Interviewer: The target is the cysteine desulfuration protein SufE: MALPTTTDIVEDLEFLDDWEQRYQYIIDLGKQLPSLEPELKRDEFKVRGCQSSVWLISETLADKRMHFRVDSDAVIVQGLLALVLAAYDNKTASEITSFDIDEYFTQLDLERHISPTRGNGLRAIVATIQQQAQQQLAAS

The starting nanobody is: QVQLVESGGGLVQPGGRLRLSCAASGFTLPIILMQWYRQSPGTERELVAAIWGKSGKTDYGDSVKGRFTISRDNAKTTVYLEMNSLKPEDTATYYCSALDPADDYWGRGTQVTVSS

Computed backbone of the complex, before any changes:
């Protein structure tokens, strides 16, 4: 399944003029994420630092790209996960560590639309992915 | 202080109906989305229904479409869940949730039990 590119997402959100429309767009992106099977929703895959339950499973593909399987029990968080995966899913560890996620979030204008609490959870998700990418680079 | 208080839960026979209410207070920012979630022991929380604050547009989980209806009062401070044709599978704690620009808020839940 293919999420829009980060460029497409930034462009789409630029044309939305109120908070409800932007939140609807983000939640709709989250609906495109495959659900995680219940047997995989285990504590070992939980991301710490998030108010909602967030599960993240990573694997390194044969061509060294990283693939992420994610889920959450909150629909807004599913949407935020989709924003992050548009940047990171099916990328090499080098691409993940070099992508300017802060610039992307600035272009999305997220600071005006996301609370500090939600932002902290989003940062925890990003940090988890970055840590895993850095571990893959060190192992290579 | 933001508060969400659920009420209306109880014990009902299969095929029965219940109406849940969620009273919202203490919001200083506009409520963007109000939702009902449910959770049974040993399972994860799942979305039941949602209603958008400005438009009033609604969404439903697949398992409750056609049986449950979310609505709100004119003041947009109370949200309702009309539950019809209840099944044992609907047994759960039902939680109200609200989203404003600052944060997510959750109620303490109300128990619904569907049993003969």
């Amino acid at each position: 399944m293919a999420l829009p590119t980060t460029t497409d997402i930034v462009e789409d959100l630029e044309f939305l003029d109120d908070w409800e429309q932007r939140y609807q767009y983000i939640i709709d992106l989250g609906k495109q994420l495959p659900s995680l099977e219940p047997e995989l929703k285990r504590d070992e895959f939980k991301v710490r630092g998030c108010q909602s339950s967030v599960w993240l499973i990573s694997e390194t593909l044969a061509d060294k790209r990283m693939h992420f399987r994610v889920d959450s029990d909150a629909v807004i968080v599913q949407g935020l996960l989709a924003l992050v995966l548009a940047a990171y899913d099916n990328k090499t560890a080098s691409e993940i560590t070099s992508f300017d996620i802060d610039e992307y979030f600035t272009q999305l204008d997220l600071e005006r639309h996301i609370s500090p609490t939600r932002g902290n959870g989003l940062r925890a998700i990003v940090a988890t992915i970055q840590q895993q990418a850095q571990q893959q680079l060190a192992a290579s | 202080q933001v508060q969400l208080v659920e009420s209306g839960g109880g014990l009902v026979q299969p095929g029965g109906r219940l109406r849940l209410s969620c009273a919202a207070s203490g919001f200083t920012l506009p409520i963007i989305l109000m939702q009902w979630y449910r959770q049974s022991p040993g399972t994860e929380r799942e979305l039941v229904a949602a209603i958008w604050g400005k438009s009033g547009k609604t969404d439903y989980g697949d398992s409750v479409k056609g049986r449950f209806t979310i609505s709100r009062d004119n003041a947009k401070t109370t949200v309702y869940l009309e539950m019809n044709s209840l099944k044992p599978e609907d047994t759960a704690t039902y939680y109200c949730s609200a989203l404003d620009p600052a944060d997510d808020y959750w109620g303490r839940g109300t128990q619904v039990t569907v049993s003969s």

All structures and effects on binding here are computed, not measured.

True or false: the Leu99Gln mutant, numbered sequentially along the chain, binds less tightly than the starting design.

Designer: False; predicted binding is roughly equal. Leu99, in the binder's CDR3 loop, rests against target Tyr23, while glutamine only grazes target Tyr23 and Arg118. Binder Leu47 also loses contact with target Val75, apparently at little cost. The starting design remains the incumbent, our best so far.

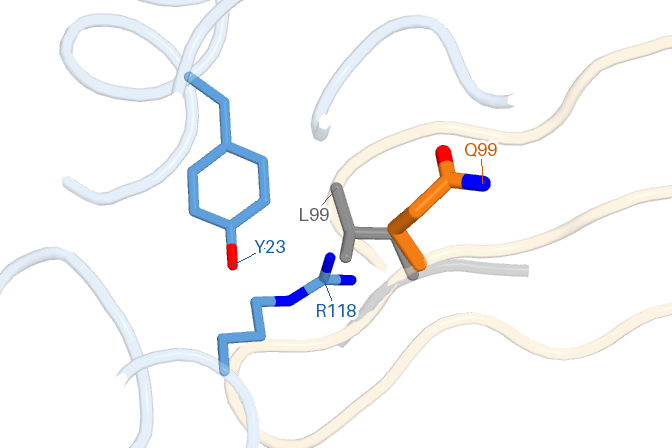
Leu99Gln beside target Tyr23 and Arg118, with the old side chain gray, the new one orange and target residues blue. These views use one predicted model apiece and draw its polar contacts as dashes; some don't hold up in repeat predictions, and the text doesn't count them.

Interviewer: Does Leu33Asn strengthen or weaken the complex?

Designer: It weakens the predicted complex greatly. Leu33, in CDR1, only brushes target Ile27, yet the mutant has no reliable pose. That contact hardly explains the loss; leucine may instead support the binder's own loops.

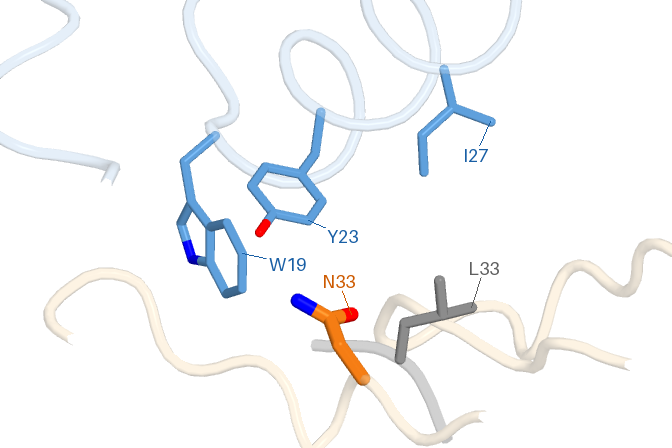
Leu33Asn with target Trp19, Tyr23 and Ile27.

Interviewer: Will the target be bound less tightly after Gly53Tyr?

Designer: No, about equally tightly in the prediction. Both residues at this CDR2 position just skim target Glu20, so the ring seems to fit without finding a partner. Glycine stays.

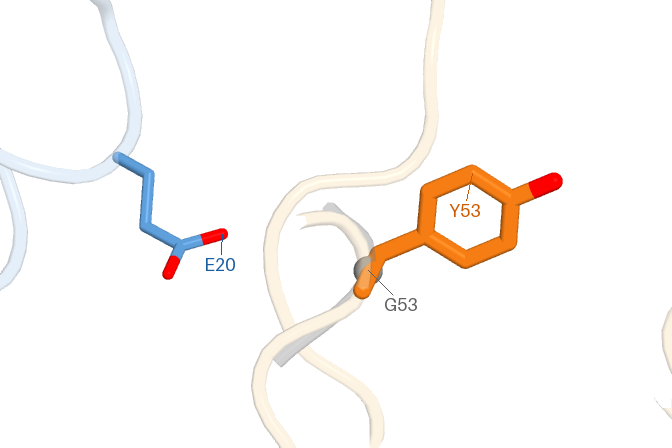
Gly53Tyr with target Glu20.

Interviewer: Does Ile32Trp leave binding intact?

Designer: No, it impairs predicted binding. Ile32, in CDR1, nestles against target Trp19 and Tyr23. The mutant cannot be placed with confidence, perhaps because tryptophan is too bulky beside those rings.

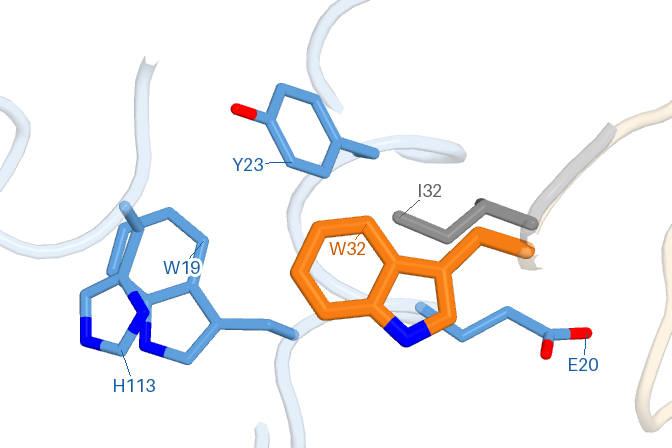
Ile32Trp with target Trp19, Glu20, Tyr23 and His113.

Interviewer: Gain, loss or no change from Ser55Arg?

Designer: A predicted loss. Ser55, in CDR2, hydrogen-bonds to target Glu20 through both backbone and side chain. Arginine might seem a natural partner for glutamate, but no dependable pose emerges. The short hydroxyl's fit probably matters more than opposite charge.

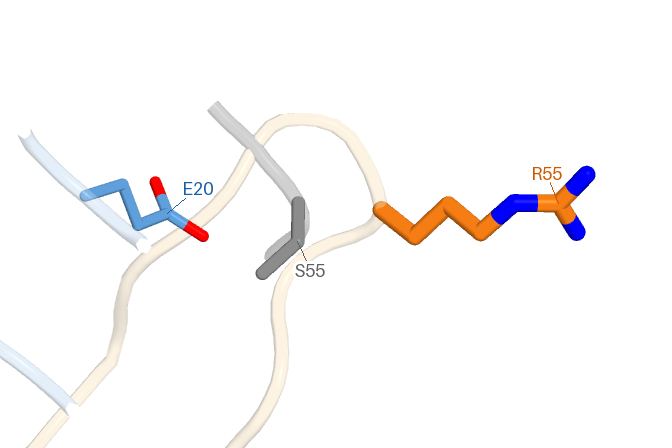
Ser55Arg with target Glu20, the mutant laid onto the earlier design's pose.

Interviewer: Is Asp100Arg an improvement over the incumbent?

Designer: Yes, a predicted improvement, and it is carried forward. Both residues at this CDR3 position make only glancing contact with target Tyr23, but the backbone of binder Pro101 gains a hydrogen bond to that tyrosine. The loop may settle better, or shedding a negative charge may suit the region around target Arg118.

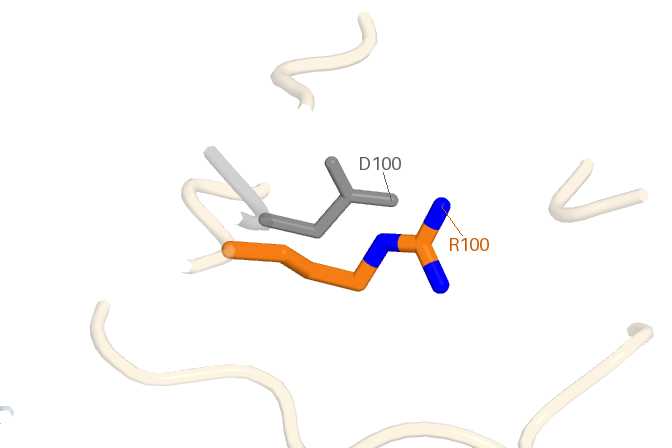
Asp100Arg, with no target residue close enough to draw.

Interviewer: True or false: the Trp52Tyr mutant binds less tightly than the incumbent.

Designer: False; it is predicted to bind more tightly and becomes the incumbent. Tryptophan in CDR2 lies across target Glu20, Tyr23, Gln24 and Ile27. Tyrosine keeps only Glu20 and Gln24, but binder Gly53 gains a backbone hydrogen bond to Glu20. The smaller ring may let the loop sit closer.

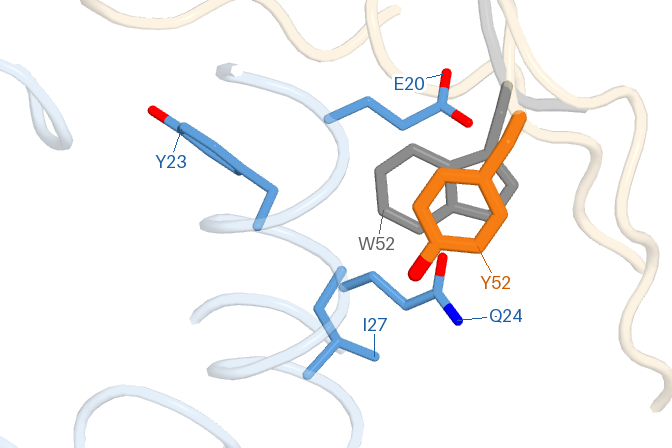
Trp52Tyr with target Glu20, Tyr23, Gln24 and Ile27.

Interviewer: Does Ala50Phe strengthen or weaken the complex?

Designer: It strengthens the modelled complex, so it is kept. Alanine at this CDR2 position has no lasting target contact, whereas phenylalanine reaches target Val75, plausibly burying more hydrophobic surface. Binder Glu44 also gains a salt bridge to target Lys46, and a backbone hydrogen bond with target Ser115 passes from binder Ala102 to Pro101.

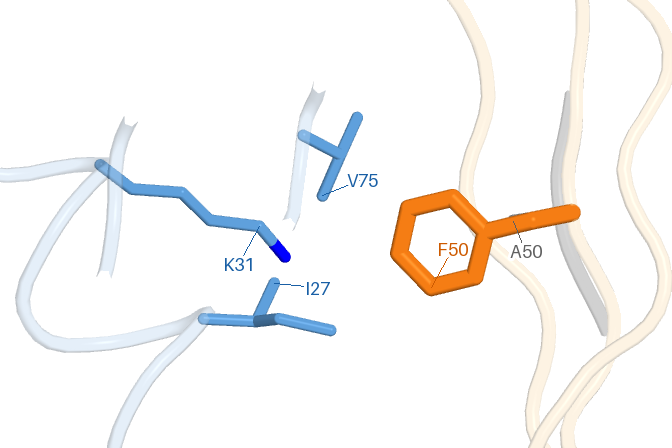
Ala50Phe with target Ile27, Lys31 and Val75.

Interviewer: Will the target be bound less tightly after Ser55His?

Designer: Yes, far less tightly, by prediction. Histidine loses serine's hydrogen bonds to target Glu20 and finds no stable partner. The disturbance spreads: binder Tyr37 leaves target Ala74 and Val75 for the backbone of Asp73. New contacts, including binder Tyr52 with target Asp28, apparently cannot compensate.

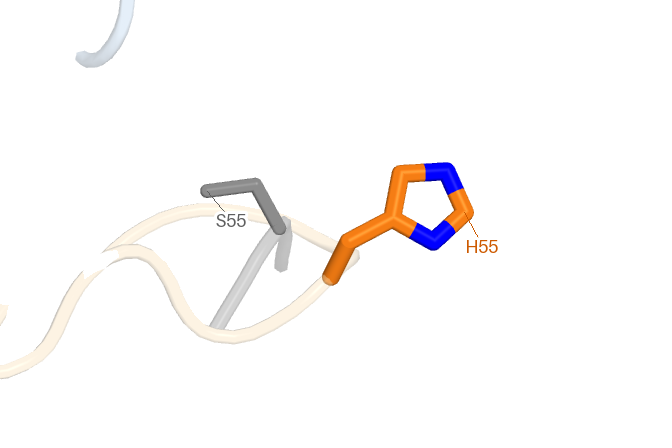
Ser55His, with the old binder laid onto the new pose and no target residue close enough to draw.

Interviewer: Does Phe50Pro leave binding intact?

Designer: No, predicted binding is badly impaired. This position's contact with target Val75 disappears, as does the bond between binder Pro101 and target Ser115. Proline also lacks a backbone amide hydrogen and may distort the strand leading into the loop.

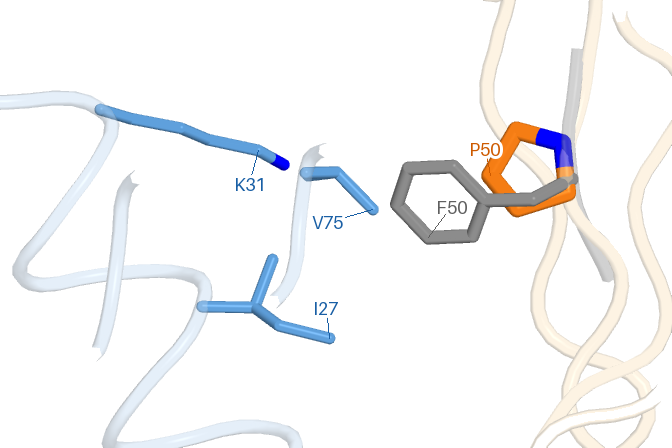
Phe50Pro with target Ile27, Lys31 and Val75.

Interviewer: Gain, loss or no change from Tyr52Gln?

Designer: A large predicted loss. Glutamine still touches target Glu20 but trades packing against target Gln24 for a hydrogen bond, and binder Pro101 loses its bond to target Ser115. A flexible amide seems a poor substitute for a broad, rigid ring.

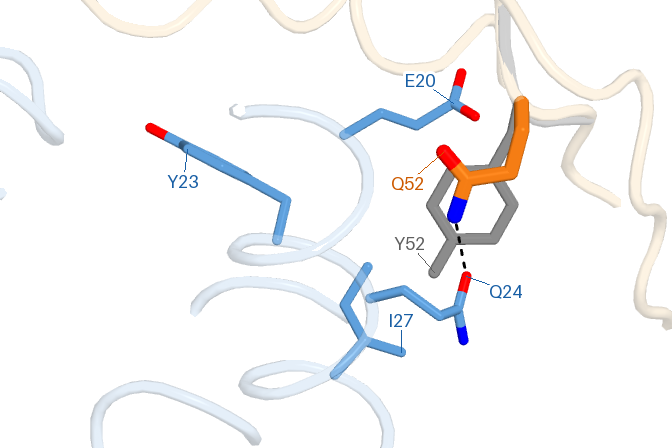
Tyr52Gln with target Glu20, Tyr23, Gln24 and Ile27.

Interviewer: Is Leu99Lys an improvement over the incumbent?

Designer: No, it is predicted to be a big step backward. Lysine keeps leucine's contacts with target Tyr23 and Ile76, adding hydrogen bonds to Tyr23 and the backbone of target His113. However, the pose shifts, and binder Pro101 lets go of target Ser115. Since neutral glutamine is tolerated in the starting design, partly burying a charge may be the problem.

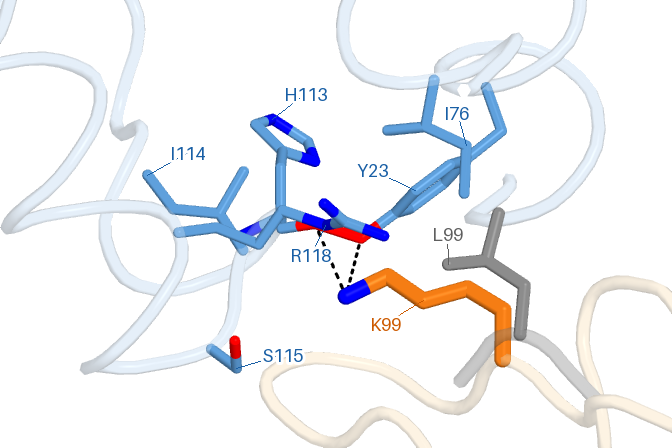
Leu99Lys with target Tyr23, Ile76, His113, Ile114, Ser115 and Arg118.

Interviewer: True or false: the Pro101Val mutant binds less tightly than the incumbent.

Designer: False; computed binding is about equal, and proline stays. Valine preserves this CDR3 contact with target Trp19, while backbone hydrogen bonds to target Ser115 and Arg118 give way to bonding with Tyr23. Losing the Ser115 bond is therefore unlikely to explain the earlier setbacks by itself.

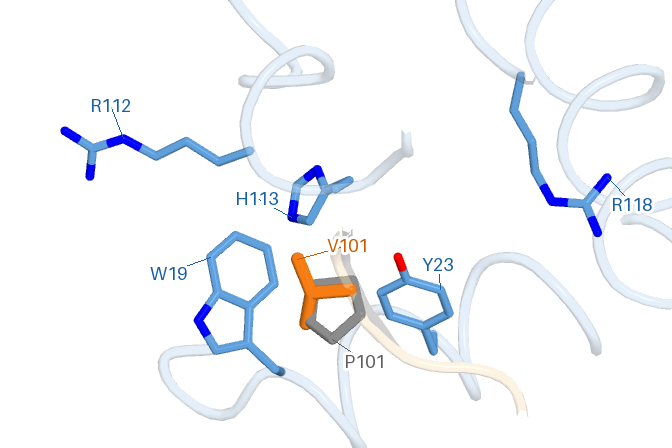
Pro101Val with target Trp19, Tyr23, Arg112, His113 and Arg118.

Interviewer: Does Ser55Tyr strengthen or weaken the complex?

Designer: It sharply weakens the predicted complex. Tyrosine has no persistent target contact, and binder positions 52, 53 and 55 all lose interactions with target Glu20. Binder Leu33 picks up target Ile27 and Val75, but a hydroxyl at the end of a ring apparently cannot stand in for serine's.

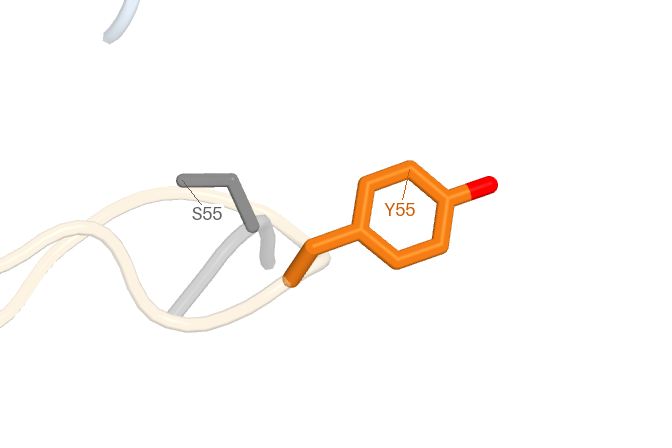
Ser55Tyr, with the old binder laid onto the new pose and no target residue close enough to draw.

Interviewer: Will the target be bound less tightly after Tyr52Phe?

Designer: Yes, predicted binding is weaker. Both rings lie against target Glu20 and Gln24, so the contacts do not explain the difference. Tyrosine's hydroxyl may simply suit these polar surroundings better.

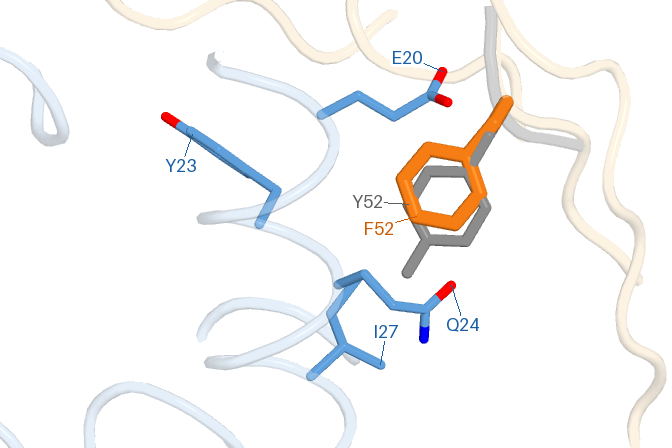
Tyr52Phe with target Glu20, Tyr23, Gln24 and Ile27.

Interviewer: Does Leu33Trp leave binding intact?

Designer: No, it severely impairs predicted binding. Leucine only grazes target Ile27, and the mutant's pose is too uncertain to interpret. With asparagine also costly, this position seems to need a hydrophobic side chain of moderate size.

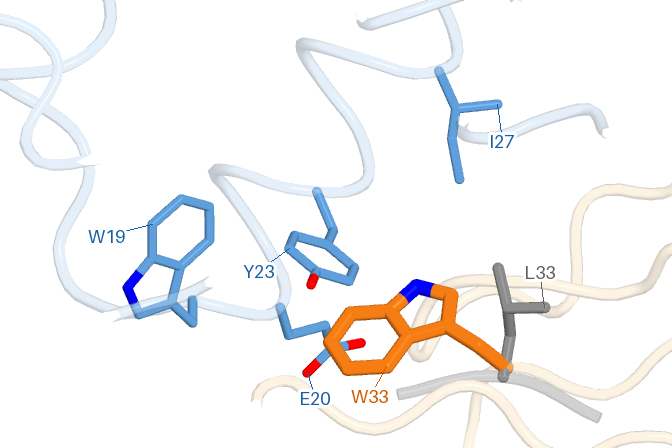
Leu33Trp with target Trp19, Glu20, Tyr23 and Ile27.

Interviewer: Gain, loss or no change from Lys54Ser?

Designer: Essentially no predicted change, so lysine stays. This CDR2 position loses its salt bridge to target Asp18 but keeps its backbone hydrogen bond to target Glu20. Binder Pro101 gains a backbone bond with target Ile114. The salt bridge may contribute little, or that gain may offset it.

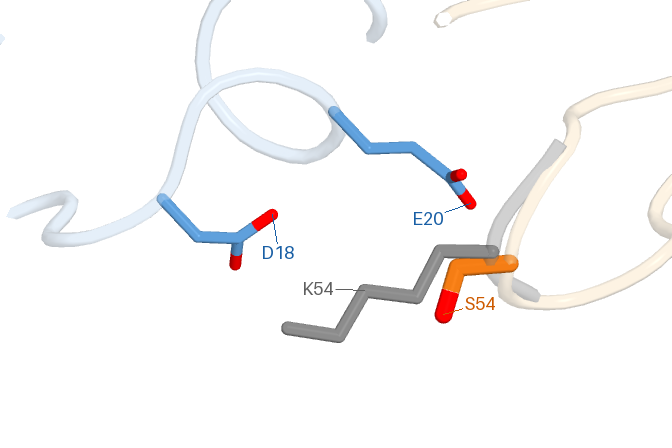
Lys54Ser with target Asp18 and Glu20.

Interviewer: Is Ser55Phe an improvement over the incumbent?

Designer: No, it is a major step backward in predicted binding. Serine's hydrogen bonds to target Glu20 vanish, and phenylalanine finds no steady partner. Binder Ile32 loses target Trp19, while binder Tyr37 trades target Ala74 and Val75 for Asp73. As with histidine and tyrosine, a ring here seems to unsettle the wider interface.

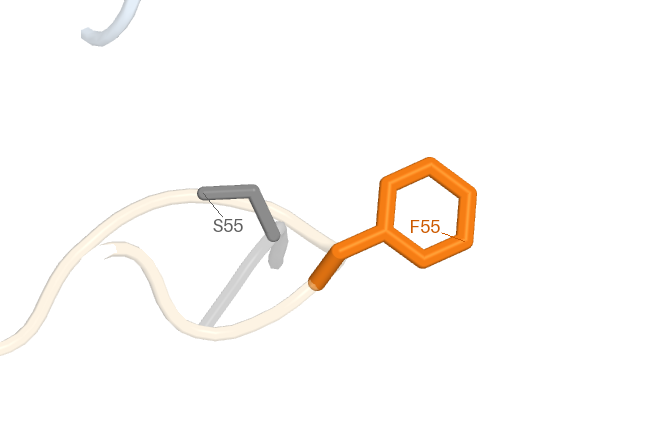
Ser55Phe, with the old binder laid onto the new pose and no target residue close enough to draw.

Interviewer: Which design comes out best overall?

Designer: Asp100Arg+Trp52Tyr+Ala50Phe, which has a confidently modelled interface and is predicted to bind far better than the start. Its sequence is: QVQLVESGGGLVQPGGRLRLSCAASGFTLPIILMQWYRQSPGTERELVAFIYGKSGKTDYGDSVKGRFTISRDNAKTTVYLEMNSLKPEDTATYYCSALRPADDYWGRGTQVTVSS

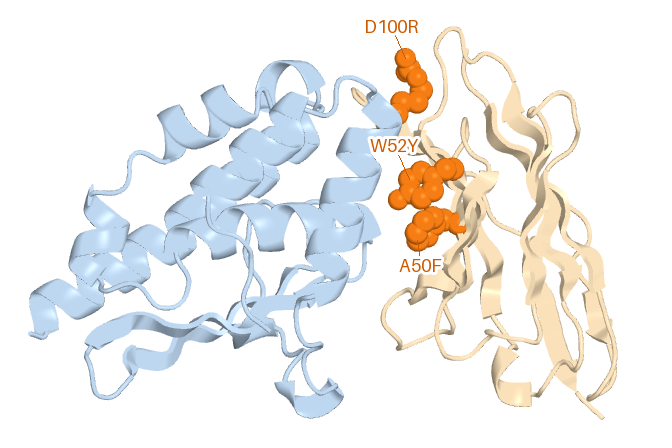
The whole final complex, with the target pale blue, the binder pale orange and the side chains from Asp100Arg+Trp52Tyr+Ala50Phe as orange spheres.

Interviewer: What does this target want from a binder?

Designer: The predictions favor a CDR2 loop fitted around target Glu20, offering backbone hydrogen bonds from binder positions 53 to 55 and the small hydroxyl of Ser55. Tyrosine is the best residue tried at binder position 52, and phenylalanine at 50, where it reaches target Val75.

They also favor moderately sized nonpolar side chains around target Trp19, Tyr23 and Ile76, supplied by binder Ile32, Leu99 and Pro101, with Leu33 probably in support. Arginine is preferred to aspartate at binder position 100, although its final hydrogen bond to target Arg118 comes from the backbone.

In the binder's framework, Tyr37 and Leu47 cover target Ala74 and Val75. Salt bridges join binder Glu44, Arg45, Asp59 and Asp104 to target Lys46, Asp73, Lys31 and Arg118, respectively. No mutant tests those binder positions directly.

Binder positions 53, 54 and 101 allow some latitude, as does 99 with glutamine. The predictions argue against large residues at 55, tryptophan at 32 or 33, asparagine at 33, proline at 50, lysine at 99, and removing either the ring or the hydroxyl of Tyr52.